Designing an antibody against a regulator of nucleoside diphosphate kinase

How does an antibody hold a surface where oily side chains lie beside charged ones? It must cover leucines and prolines without burying polar groups unpartnered. That is the problem posed by this site on the regulator of nucleoside diphosphate kinase from Rubripirellula obstinata. All structures and binding effects described here are computed predictions, not measurements.

Target: MLPDIITMNSTIELIDLDRDESETLTLVYPDEASSAEGKLSILSPLGSELLGRRVGESVTLHLLQRETRKRVQKVAFQPERVGAFNL

Starting antibody Fv: VH: EVQLVESGGGVVQPGGSLRLSCVASGFTSGFSLMNWVRQAPGKGLEWVAFVVKFGILKYYAESVRGRFTISRDDSKNTVFLQMDSLRPEDTAIYYCAKAYYDDEPDSKIYVFDHWGQGTLVTVSS VL: QSALTQPASVSGSPGQSITISCTGTSSDVGNLDYVSWYRQHPGEAPKAIIFDVSKRPSGISNRFSGSKFGNTASLTISGLQAEDEADYYCAALAKDFRPLFGGGTKVTVL

Backbone model:
């Protein structure tokens, strides 16, 4: 059974509600971040807003000069991965 | 409109303690990366600490590690700085500042985009 | 000691251009990434004027420009005006994601 709550190291499928496009991201600690690999830092506005959210929830992001909206479509839980494991 | 208001500054003897508060308003979501930055009289800016939403990550400057504790109450949009074992060199104006972080292939952003007006801490006998 | 080195002061006459340097040591900030610049008038909180080396926040005059070469970032103020007289700070992230500020530069308009 996969949890529907976003935690550190969760892989998340999001839909951008303004562009109707989906993306898949993994929520990570800062030293593991990589946009090319879809690894989103907890320091980012999106990463911090996603933590603790559930499937079906929408978030509004306040970027420097604009807003965007995302909805959580799917969460895959990875319980064996923790921040200390990655350094 | 985003506003950050610090409070809790004052005069304290060396070895004493103070707790600073920073109340944020005007955020509709995502004031996640909150910082304390201090400025000693006539001196430059020194970053002190930051905390991410839910307290999931906290970093400290080496000069305050072990003596200061950053925390937050997200239900009240409030960030705290507990300052223990205060020294004369901790005398400064303490600013609350929101940072914006982003790391994309062509963009590396860490900017303090909102600042309070600061609260003065004086450590003196 | 500051890991980001700035000149203590820079001066210029109205209408001139001045440049403030910000040099990282060859240690933890050698790439000098996540560069931002702040202006602080006396008695006020700092205000961001440049981020990501060269980008300007909304409302900041295009007289302010930023650049980077190697481990040195630069802030250029063109068309110098009396209100540009202030302290200027660069900032960057160390490799461990701790923010760092330069020591500050006092700009004087002659």
């Amino acid at each position: 059974m996969l949890p529907d709550i976003i935690t550190m190291n969760s892989t998340i499928e999001l839909i951008d509600l303004d562009r109707d496009e989906s993306e898949t991201l993994t929520l990570v600690y800062p030293d593991e971040a990589s946009s090319a690999e879809g690894k989103l830092s907890i320091l980012s506005p999106l990463g911090s807003e996603l933590l603790g959210r559930r499937v079906g929830e929408s978030v509004t992001l306040h970027l420097l000069q604009r807003e965007t909206r995302k909805r959580v479509q799917k969460v895959a839980f990875q319980p064996e991965r923790v921040g200390a494991f990655n350094l | 409109e985003v506003q950050l208001v610090e409070s809790g500054g004052g005069v304290v003897q060396p070895g004493g303690s103070l707790r600073l508060s920073c109340v944020a308003s005007g955020f509709t979501s995502g004031f996640s990366l909150m910082n304390w930055v201090r400025q000693a009289p006539g001196k430059g800016l020194e970053w002190v600490a930051f905390v991410v939403k839910f307290g999931i990550l906290k970093y400290y400057a080496e000069s305050v590690r072990g003596r200061f504790t950053i925390s937050r109450d997200d239900s009240k949009n409030t960030v705290f700085l507990q300052m223990d074992s205060l020294r004369p060199e901790d005398t400064a104006i303490y600013y609350c500042a929101k940072a914006y972080y982003d790391d994309e292939p062509d963009s590396k952003i860490y900017v303090f985009d909102h600042w309070g007006q600061g609260t003065l801490v004086t450590v003196s006998s | 000691q500051s890991a980001l080195t700035q000149p203590a002061s820079v001066s210029g006459s109205p209408g001139q251009s001045i440049t403030i340097s910000c040099t990282g040591t060859s240690s933890d900030v050698g790439n000098l990434d996540y560069v931002s610049w702040y202006r602080q008038h006396p008695g006020e909180a700092p205000k961001a004027i440049i981020f990501d080396v060269s980008k300007r926040p909304s409302g900041i005059s295009n007289r302010f420009s930023g650049s980077k070469f190697g481990n040195t970032a630069s802030l250029t103020i063109s068309g110098l005006q009396a209100e540009d007289e202030a302290d200027y700070y660069c900032a960057a992230l160390a490799k461990d994601f701790r923010p760092l500020f330069g020591g500050g530069t006092k700009v004087t308009v002659l």

Residues are numbered sequentially along each chain, not by an antibody convention. Each mutant is made from, and compared with, the best design so far, called the incumbent.

1. What follows from heavy-chain Tyr100Trp with light-chain Pro57Leu and Phe97Leu? Predicted binding is reduced. Heavy-chain Tyr100, in CDR-H3, lies against target Pro45, Leu63 and Leu64, while light-chain Phe97, in CDR-L3, covers target Pro30, Asp31 and Leu43. Light-chain Pro57 has no lasting contact. Tryptophan may crowd one patch, or leucine underfill the other, but the mutant has no reliable pose to inspect.

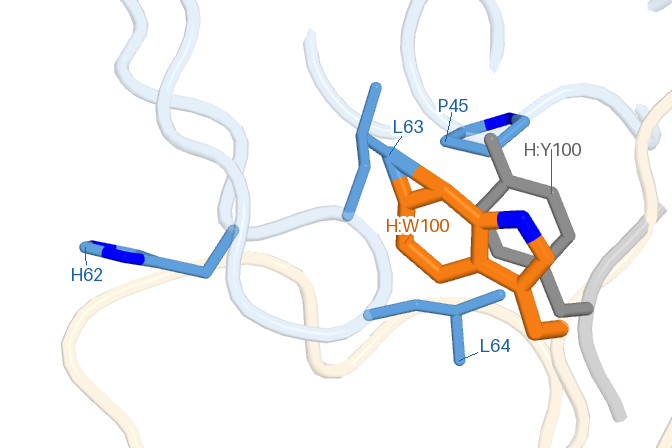
Heavy-chain Tyr100Trp beside target Pro45, His62, Leu63 and Leu64, with the old side chain gray, the new one orange and the target blue. Dashes in these pictures mark polar contacts in a single prediction; some don't hold up in repeat predictions, and the text doesn't count them.

2. How do heavy-chain Tyr100Met and Asp103Tyr fare? The mutant is a poorer predicted binder. Methionine replaces the ring on the target's proline and leucines with a flexible chain, and tyrosine adds bulk where aspartate only grazes target Ser35. The binding mode becomes uncertain, and neither substitution can be singled out.

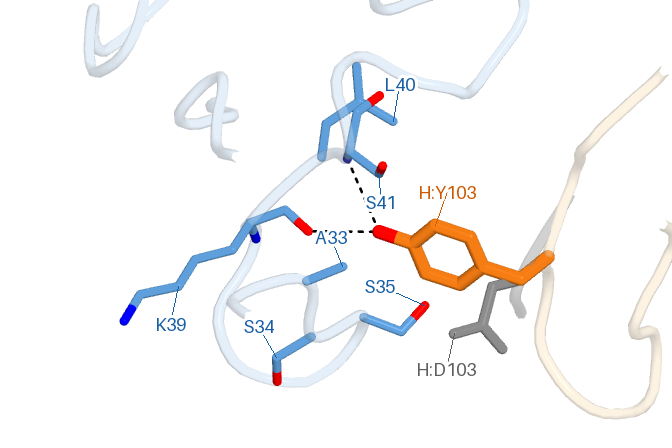
Heavy-chain Asp103Tyr near target Ser35, Lys39 and Leu40.

3. What about heavy-chain Ser29Ile and Tyr59Phe? The calculation strongly disfavors them and finds no dependable pose. In CDR-H1, Ser29 brushes target Glu49, Thr60 and His62; in CDR-H2, Tyr59 skims target Pro30. Both substitutions remove a hydroxyl, and isoleucine may suit its polar neighbors badly, though such faint contacts hardly explain so large a loss.

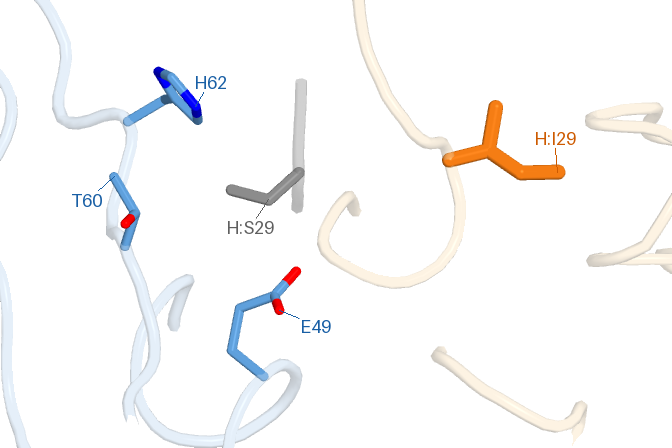
Heavy-chain Ser29Ile, laid onto the incumbent's pose, with target Glu49, Thr60 and His62.

4. Where do heavy-chain Phe54Tyr, Tyr101Trp and Glu104His lead? This mutant scores far below the incumbent in predicted binding. Heavy-chain Phe54 rests on target Leu51, Tyr101 on target Leu43 and Ser44, and Glu104 just reaches target Ser35. An added hydroxyl or a wider ring could disturb the packing, but with no trustworthy pose that remains a guess.

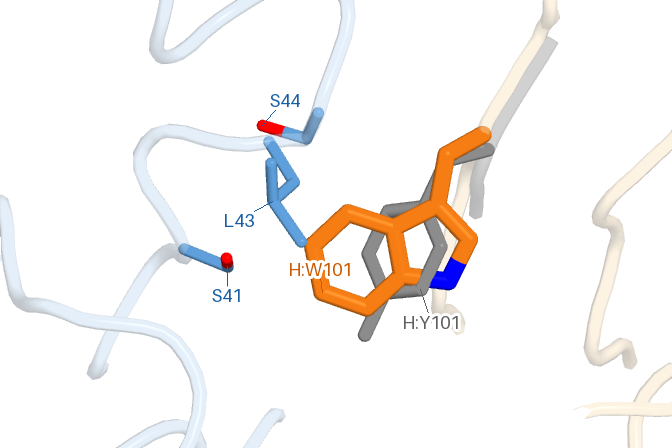
Heavy-chain Tyr101Trp with target Ser41, Leu43 and Ser44.

5. What do heavy-chain Tyr101Lys and Asp113Pro do? They are predicted to diminish binding. The lysine keeps contact with target Leu43 but not Ser44, and the proline gives up aspartate's contact with target Leu64. Heavy-chain Thr28 loses its packing against target His62. Heavy-chain Lys53 trades its salt bridge to target Glu49 for hydrogen bonds to the target backbone, and heavy-chain Phe54 gains target Gly52. The lost packing plausibly outweighs these gains.

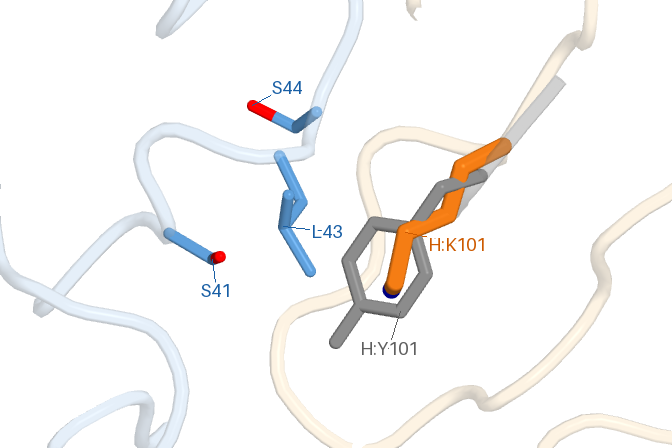
Heavy-chain Tyr101Lys with target Ser41, Leu43 and Ser44.

6. And light-chain Phe51Leu with Ser58His? Predicted binding is essentially unchanged, so the incumbent stays. At this framework position leucine meets target Leu64 as phenylalanine does, suggesting that a nonaromatic hydrophobe can serve. The histidine drops serine's slight touch on target Gln65. Heavy-chain Lys53 again exchanges its salt bridge for a backbone hydrogen bond, to target Leu51, at no evident net cost.

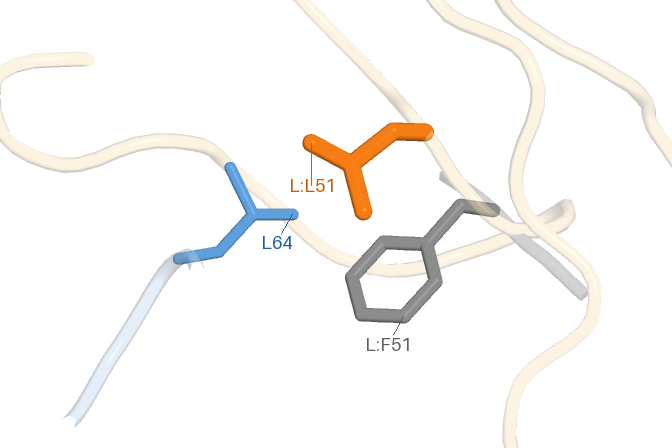
Light-chain Phe51Leu with target Leu64.

7. How does the calculation treat heavy-chain Ser29Ala and Lys53Arg with light-chain Phe97Ile? It disfavors them and leaves the pose unresolved. Heavy-chain Lys53 pairs with target Glu49 but also sits near the like charge of target Arg53, where a bulkier arginine might fit less easily. The lost hydroxyl at heavy-chain 29 or the lost ring at light-chain 97 could equally be responsible.

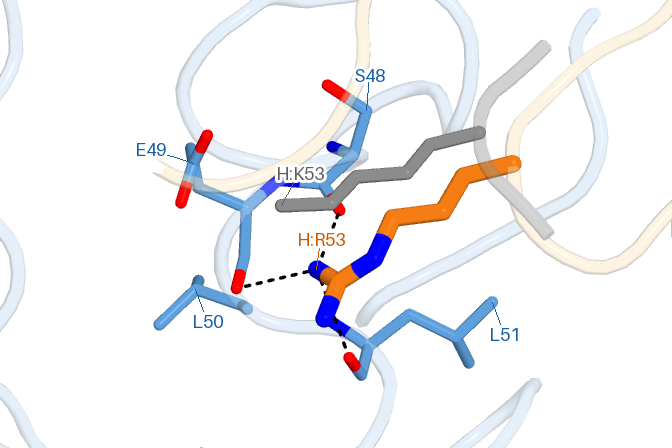
Heavy-chain Lys53Arg with target Ser48, Glu49, Leu50 and Leu51.

8. What comes of heavy-chain Tyr101Leu with light-chain Phe97Tyr? Predicted binding is greatly reduced, and no convincing pose emerges. Both original rings touch target Leu43. One gives way to a shorter side chain and the other gains a hydroxyl, so altering two of that leucine's partners together may be the trouble.

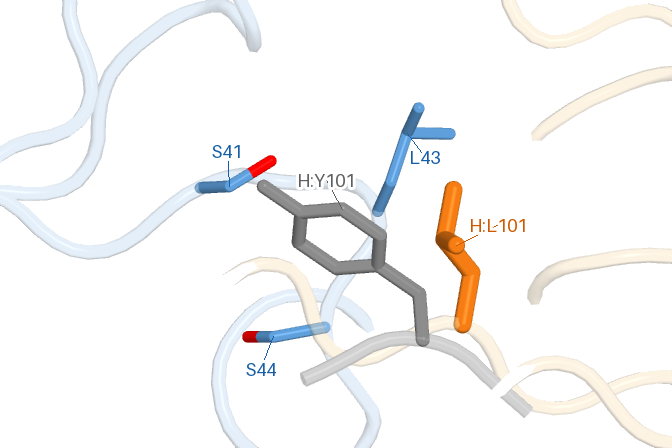
Heavy-chain Tyr101Leu with target Ser41, Leu43 and Ser44.

9. What happens with heavy-chain Ser32Arg and light-chain Phe97Met? The mutant is a much poorer predicted binder. Heavy-chain Ser32 hydrogen-bonds to target Ser48, a short-range contact that a long arginine is unlikely to reproduce. Methionine also removes the ring covering target Pro30 and Leu43. Without a settled pose, the blame cannot be divided.

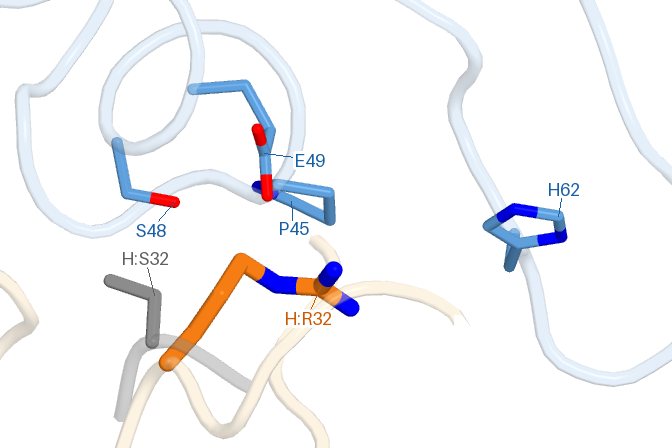
Heavy-chain Ser32Arg with target Pro45, Ser48, Glu49 and His62.

10. How do heavy-chain Gly55Asn and Asp102Glu compare? They are predicted to boost binding, and the mutant becomes the incumbent. Neither position contacts the target steadily, before or after. Elsewhere, heavy-chain Leu57 gains target Tyr29, heavy-chain Val111 gains target Leu64, and heavy-chain Glu104 hydrogen-bonds to target Ser35. The benefit seems indirect, perhaps through the shapes of CDR-H2 and CDR-H3.

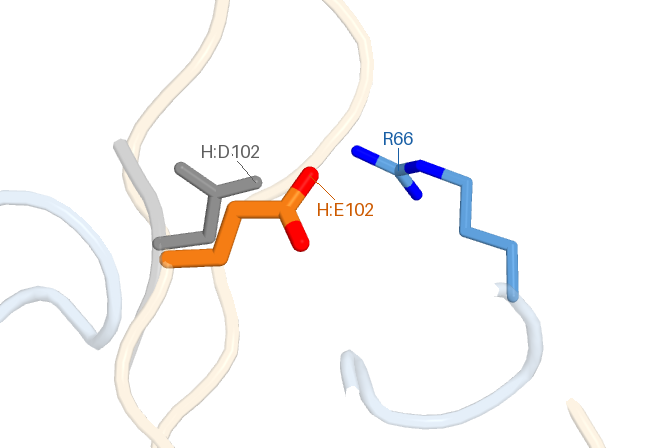
Heavy-chain Asp102Glu with target Arg66.

11. What is the effect of heavy-chain Phe50Glu with light-chain Phe51Pro? The calculation heavily disfavors the pair and cannot place the antibody with confidence. These phenylalanines cover target Leu43 and Leu64, respectively. A carboxylate is costly to bury against leucine, and proline may distort the framework, so either could account for the result.

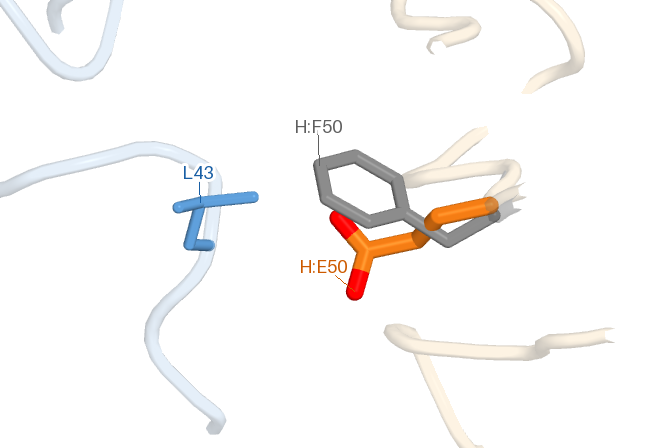
Heavy-chain Phe50Glu, laid onto the incumbent's pose, with target Leu43.

12. What about heavy-chain Tyr100Val with light-chain Pro57Arg? Predicted binding is improved, and both are carried forward. Valine keeps target Leu64 but releases Pro45 and Leu63, while the arginine only skims target Leu64 and Gln65. Heavy-chain Glu102 now forms a salt bridge with target Arg66, and light-chain Ser58 settles against target Gln65. These gains may offset further losses: heavy-chain Thr28's hydrogen bond to target His62, heavy-chain Leu57's contact with target Tyr29, and heavy-chain Asp113's with target Leu64.

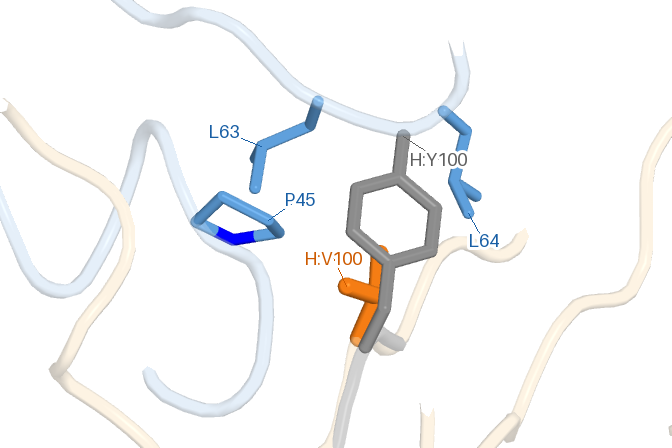
Heavy-chain Tyr100Val with target Pro45, Leu63 and Leu64.

13. Where do heavy-chain Ser32Ala and Val100Lys leave the design? It scores far below the incumbent in predicted binding, with its pose in doubt. Alanine cannot make serine's hydrogen bond to target Ser48, and lysine brings length and charge to the spot where valine meets target Leu64. This mutant alone cannot say which matters.

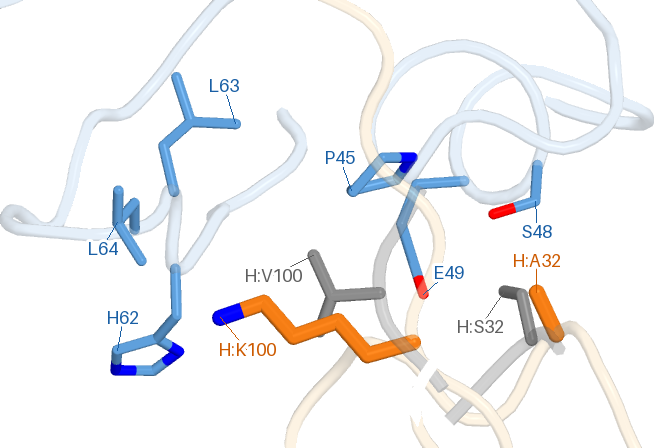
Heavy-chain Val100Lys and Ser32Ala with target Pro45, Ser48, Glu49, His62, Leu63 and Leu64.

14. How do heavy-chain Ser32Lys, Leu33Met and Asn55Met fare? They are predicted to diminish binding sharply, again without a credible pose. Heavy-chain Leu33 only grazes target Leu43, and Asn55 has no regular partner. That leaves the serine facing target Ser48 as the likeliest suspect, since every replacement for it so far accompanies a large loss, though none is tested alone.

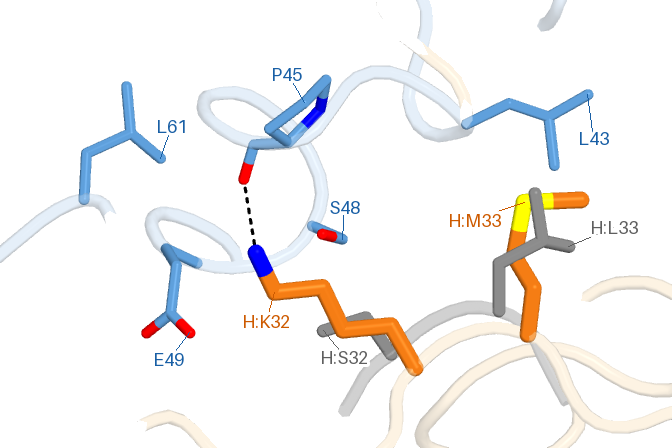
Heavy-chain Ser32Lys and Leu33Met with target Leu43, Pro45, Ser48, Glu49 and Leu61.

15. What follows from heavy-chain Val100Lys and Pro105Leu with light-chain Arg57Leu? The calculation favors this mutant, which becomes the incumbent. The pose shifts. Heavy-chain Lys100 lies along target His62, Leu63 and Leu64, presumably using its hydrocarbon stem, and heavy-chain Leu105 reaches target Leu40, where proline only brushed target Ser35. Light-chain Leu57 merely grazes target Leu64. Heavy-chain Leu33 and Val52 engage target Leu43 and Ile42, while heavy-chain Tyr101 leaves that leucine. Heavy-chain Lys53 swaps its salt bridge for a bond to the target Ser48 backbone, and heavy-chain Ser32 loses its bond to that serine. Broader nonpolar packing may explain the gain. The same lysine appears in mutant 13, so its companions evidently matter.

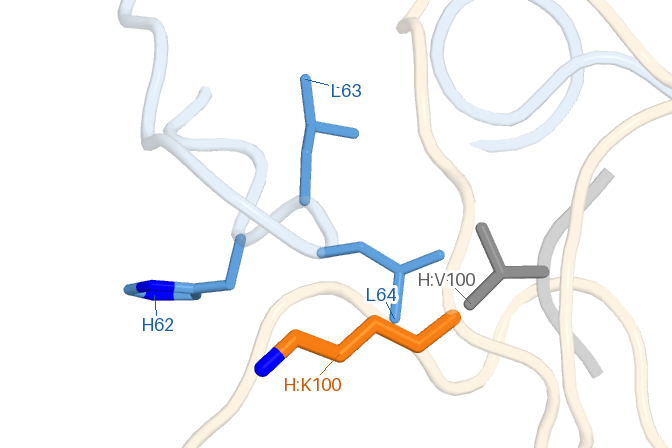
Heavy-chain Val100Lys, with the old binder laid onto the new pose, beside target His62, Leu63 and Leu64.

16. What do heavy-chain Leu33Glu and Phe54Leu do? Predicted binding is drastically reduced, and no firm pose remains. Glutamate puts a charge where leucine meets target Leu43, echoing mutant 11, while the other substitution removes the ring lying on target Leu51 and Gly52. Either could weaken the nonpolar contact.

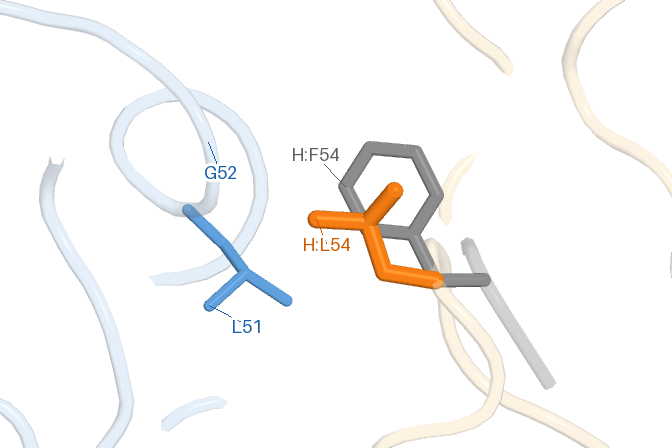
Heavy-chain Phe54Leu with target Leu51 and Gly52.

The best design is mutant 15, a far better predicted binder than the start, with a confidently modelled interface. It carries heavy-chain Gly55Asn, Tyr100Lys, Asp102Glu and Pro105Leu, plus light-chain Pro57Leu.

Final design: VH: EVQLVESGGGVVQPGGSLRLSCVASGFTSGFSLMNWVRQAPGKGLEWVAFVVKFNILKYYAESVRGRFTISRDDSKNTVFLQMDSLRPEDTAIYYCAKAKYEDELDSKIYVFDHWGQGTLVTVSS VL: QSALTQPASVSGSPGQSITISCTGTSSDVGNLDYVSWYRQHPGEAPKAIIFDVSKRLSGISNRFSGSKFGNTASLTISGLQAEDEADYYCAALAKDFRPLFGGGTKVTVL

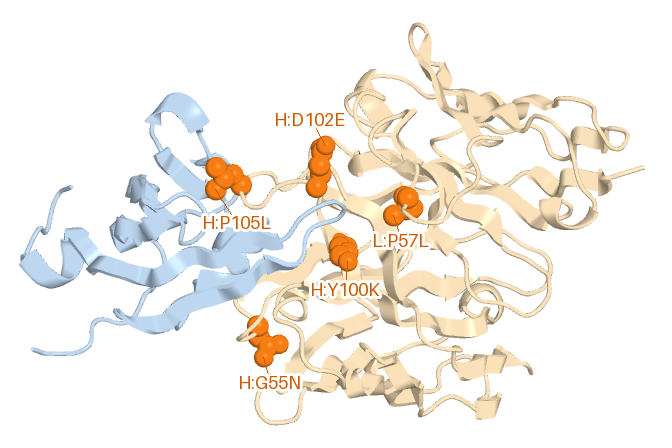
The whole final complex, with the target pale blue, the binder pale orange and side chains that differ from the start as orange spheres.

What does this target want? The predictions favor nonpolar cover for target Leu43 and Pro30, supplied by heavy-chain Leu33, Phe50 and Leu57 with light-chain Phe97. Heavy-chain Val52, Phe54 and Ile56 extend that cover over target Ile42, Leu51 and Met8, and heavy-chain Leu105 adds target Leu40. Target Leu64 takes a hydrophobe at light-chain 51 and, given suitable companions, valine or lysine at heavy-chain 100.

Polar partners complete the modelled interface. Small hydroxyl side chains suit heavy-chain 29 and 32, which hydrogen-bond to the target Thr60 backbone and to target Glu49. Heavy-chain Lys53 bonds to the backbone of target Ser48, Glu49 and Leu51. Acidic CDR-H3 residues meet the target's positive charges, Asp103 pairing with Arg66 and Glu104 with Arg66 and Lys70, while heavy-chain Tyr101 and Glu104 bond backbone to backbone with target Leu64 and Leu46.

The calculations argue against acidic side chains facing target Leu43, proline at light-chain 51, and replacing heavy-chain Ser32, Phe54 or Tyr101 or light-chain Phe97. Because every mutant combines substitutions, these are predicted tendencies rather than isolated effects.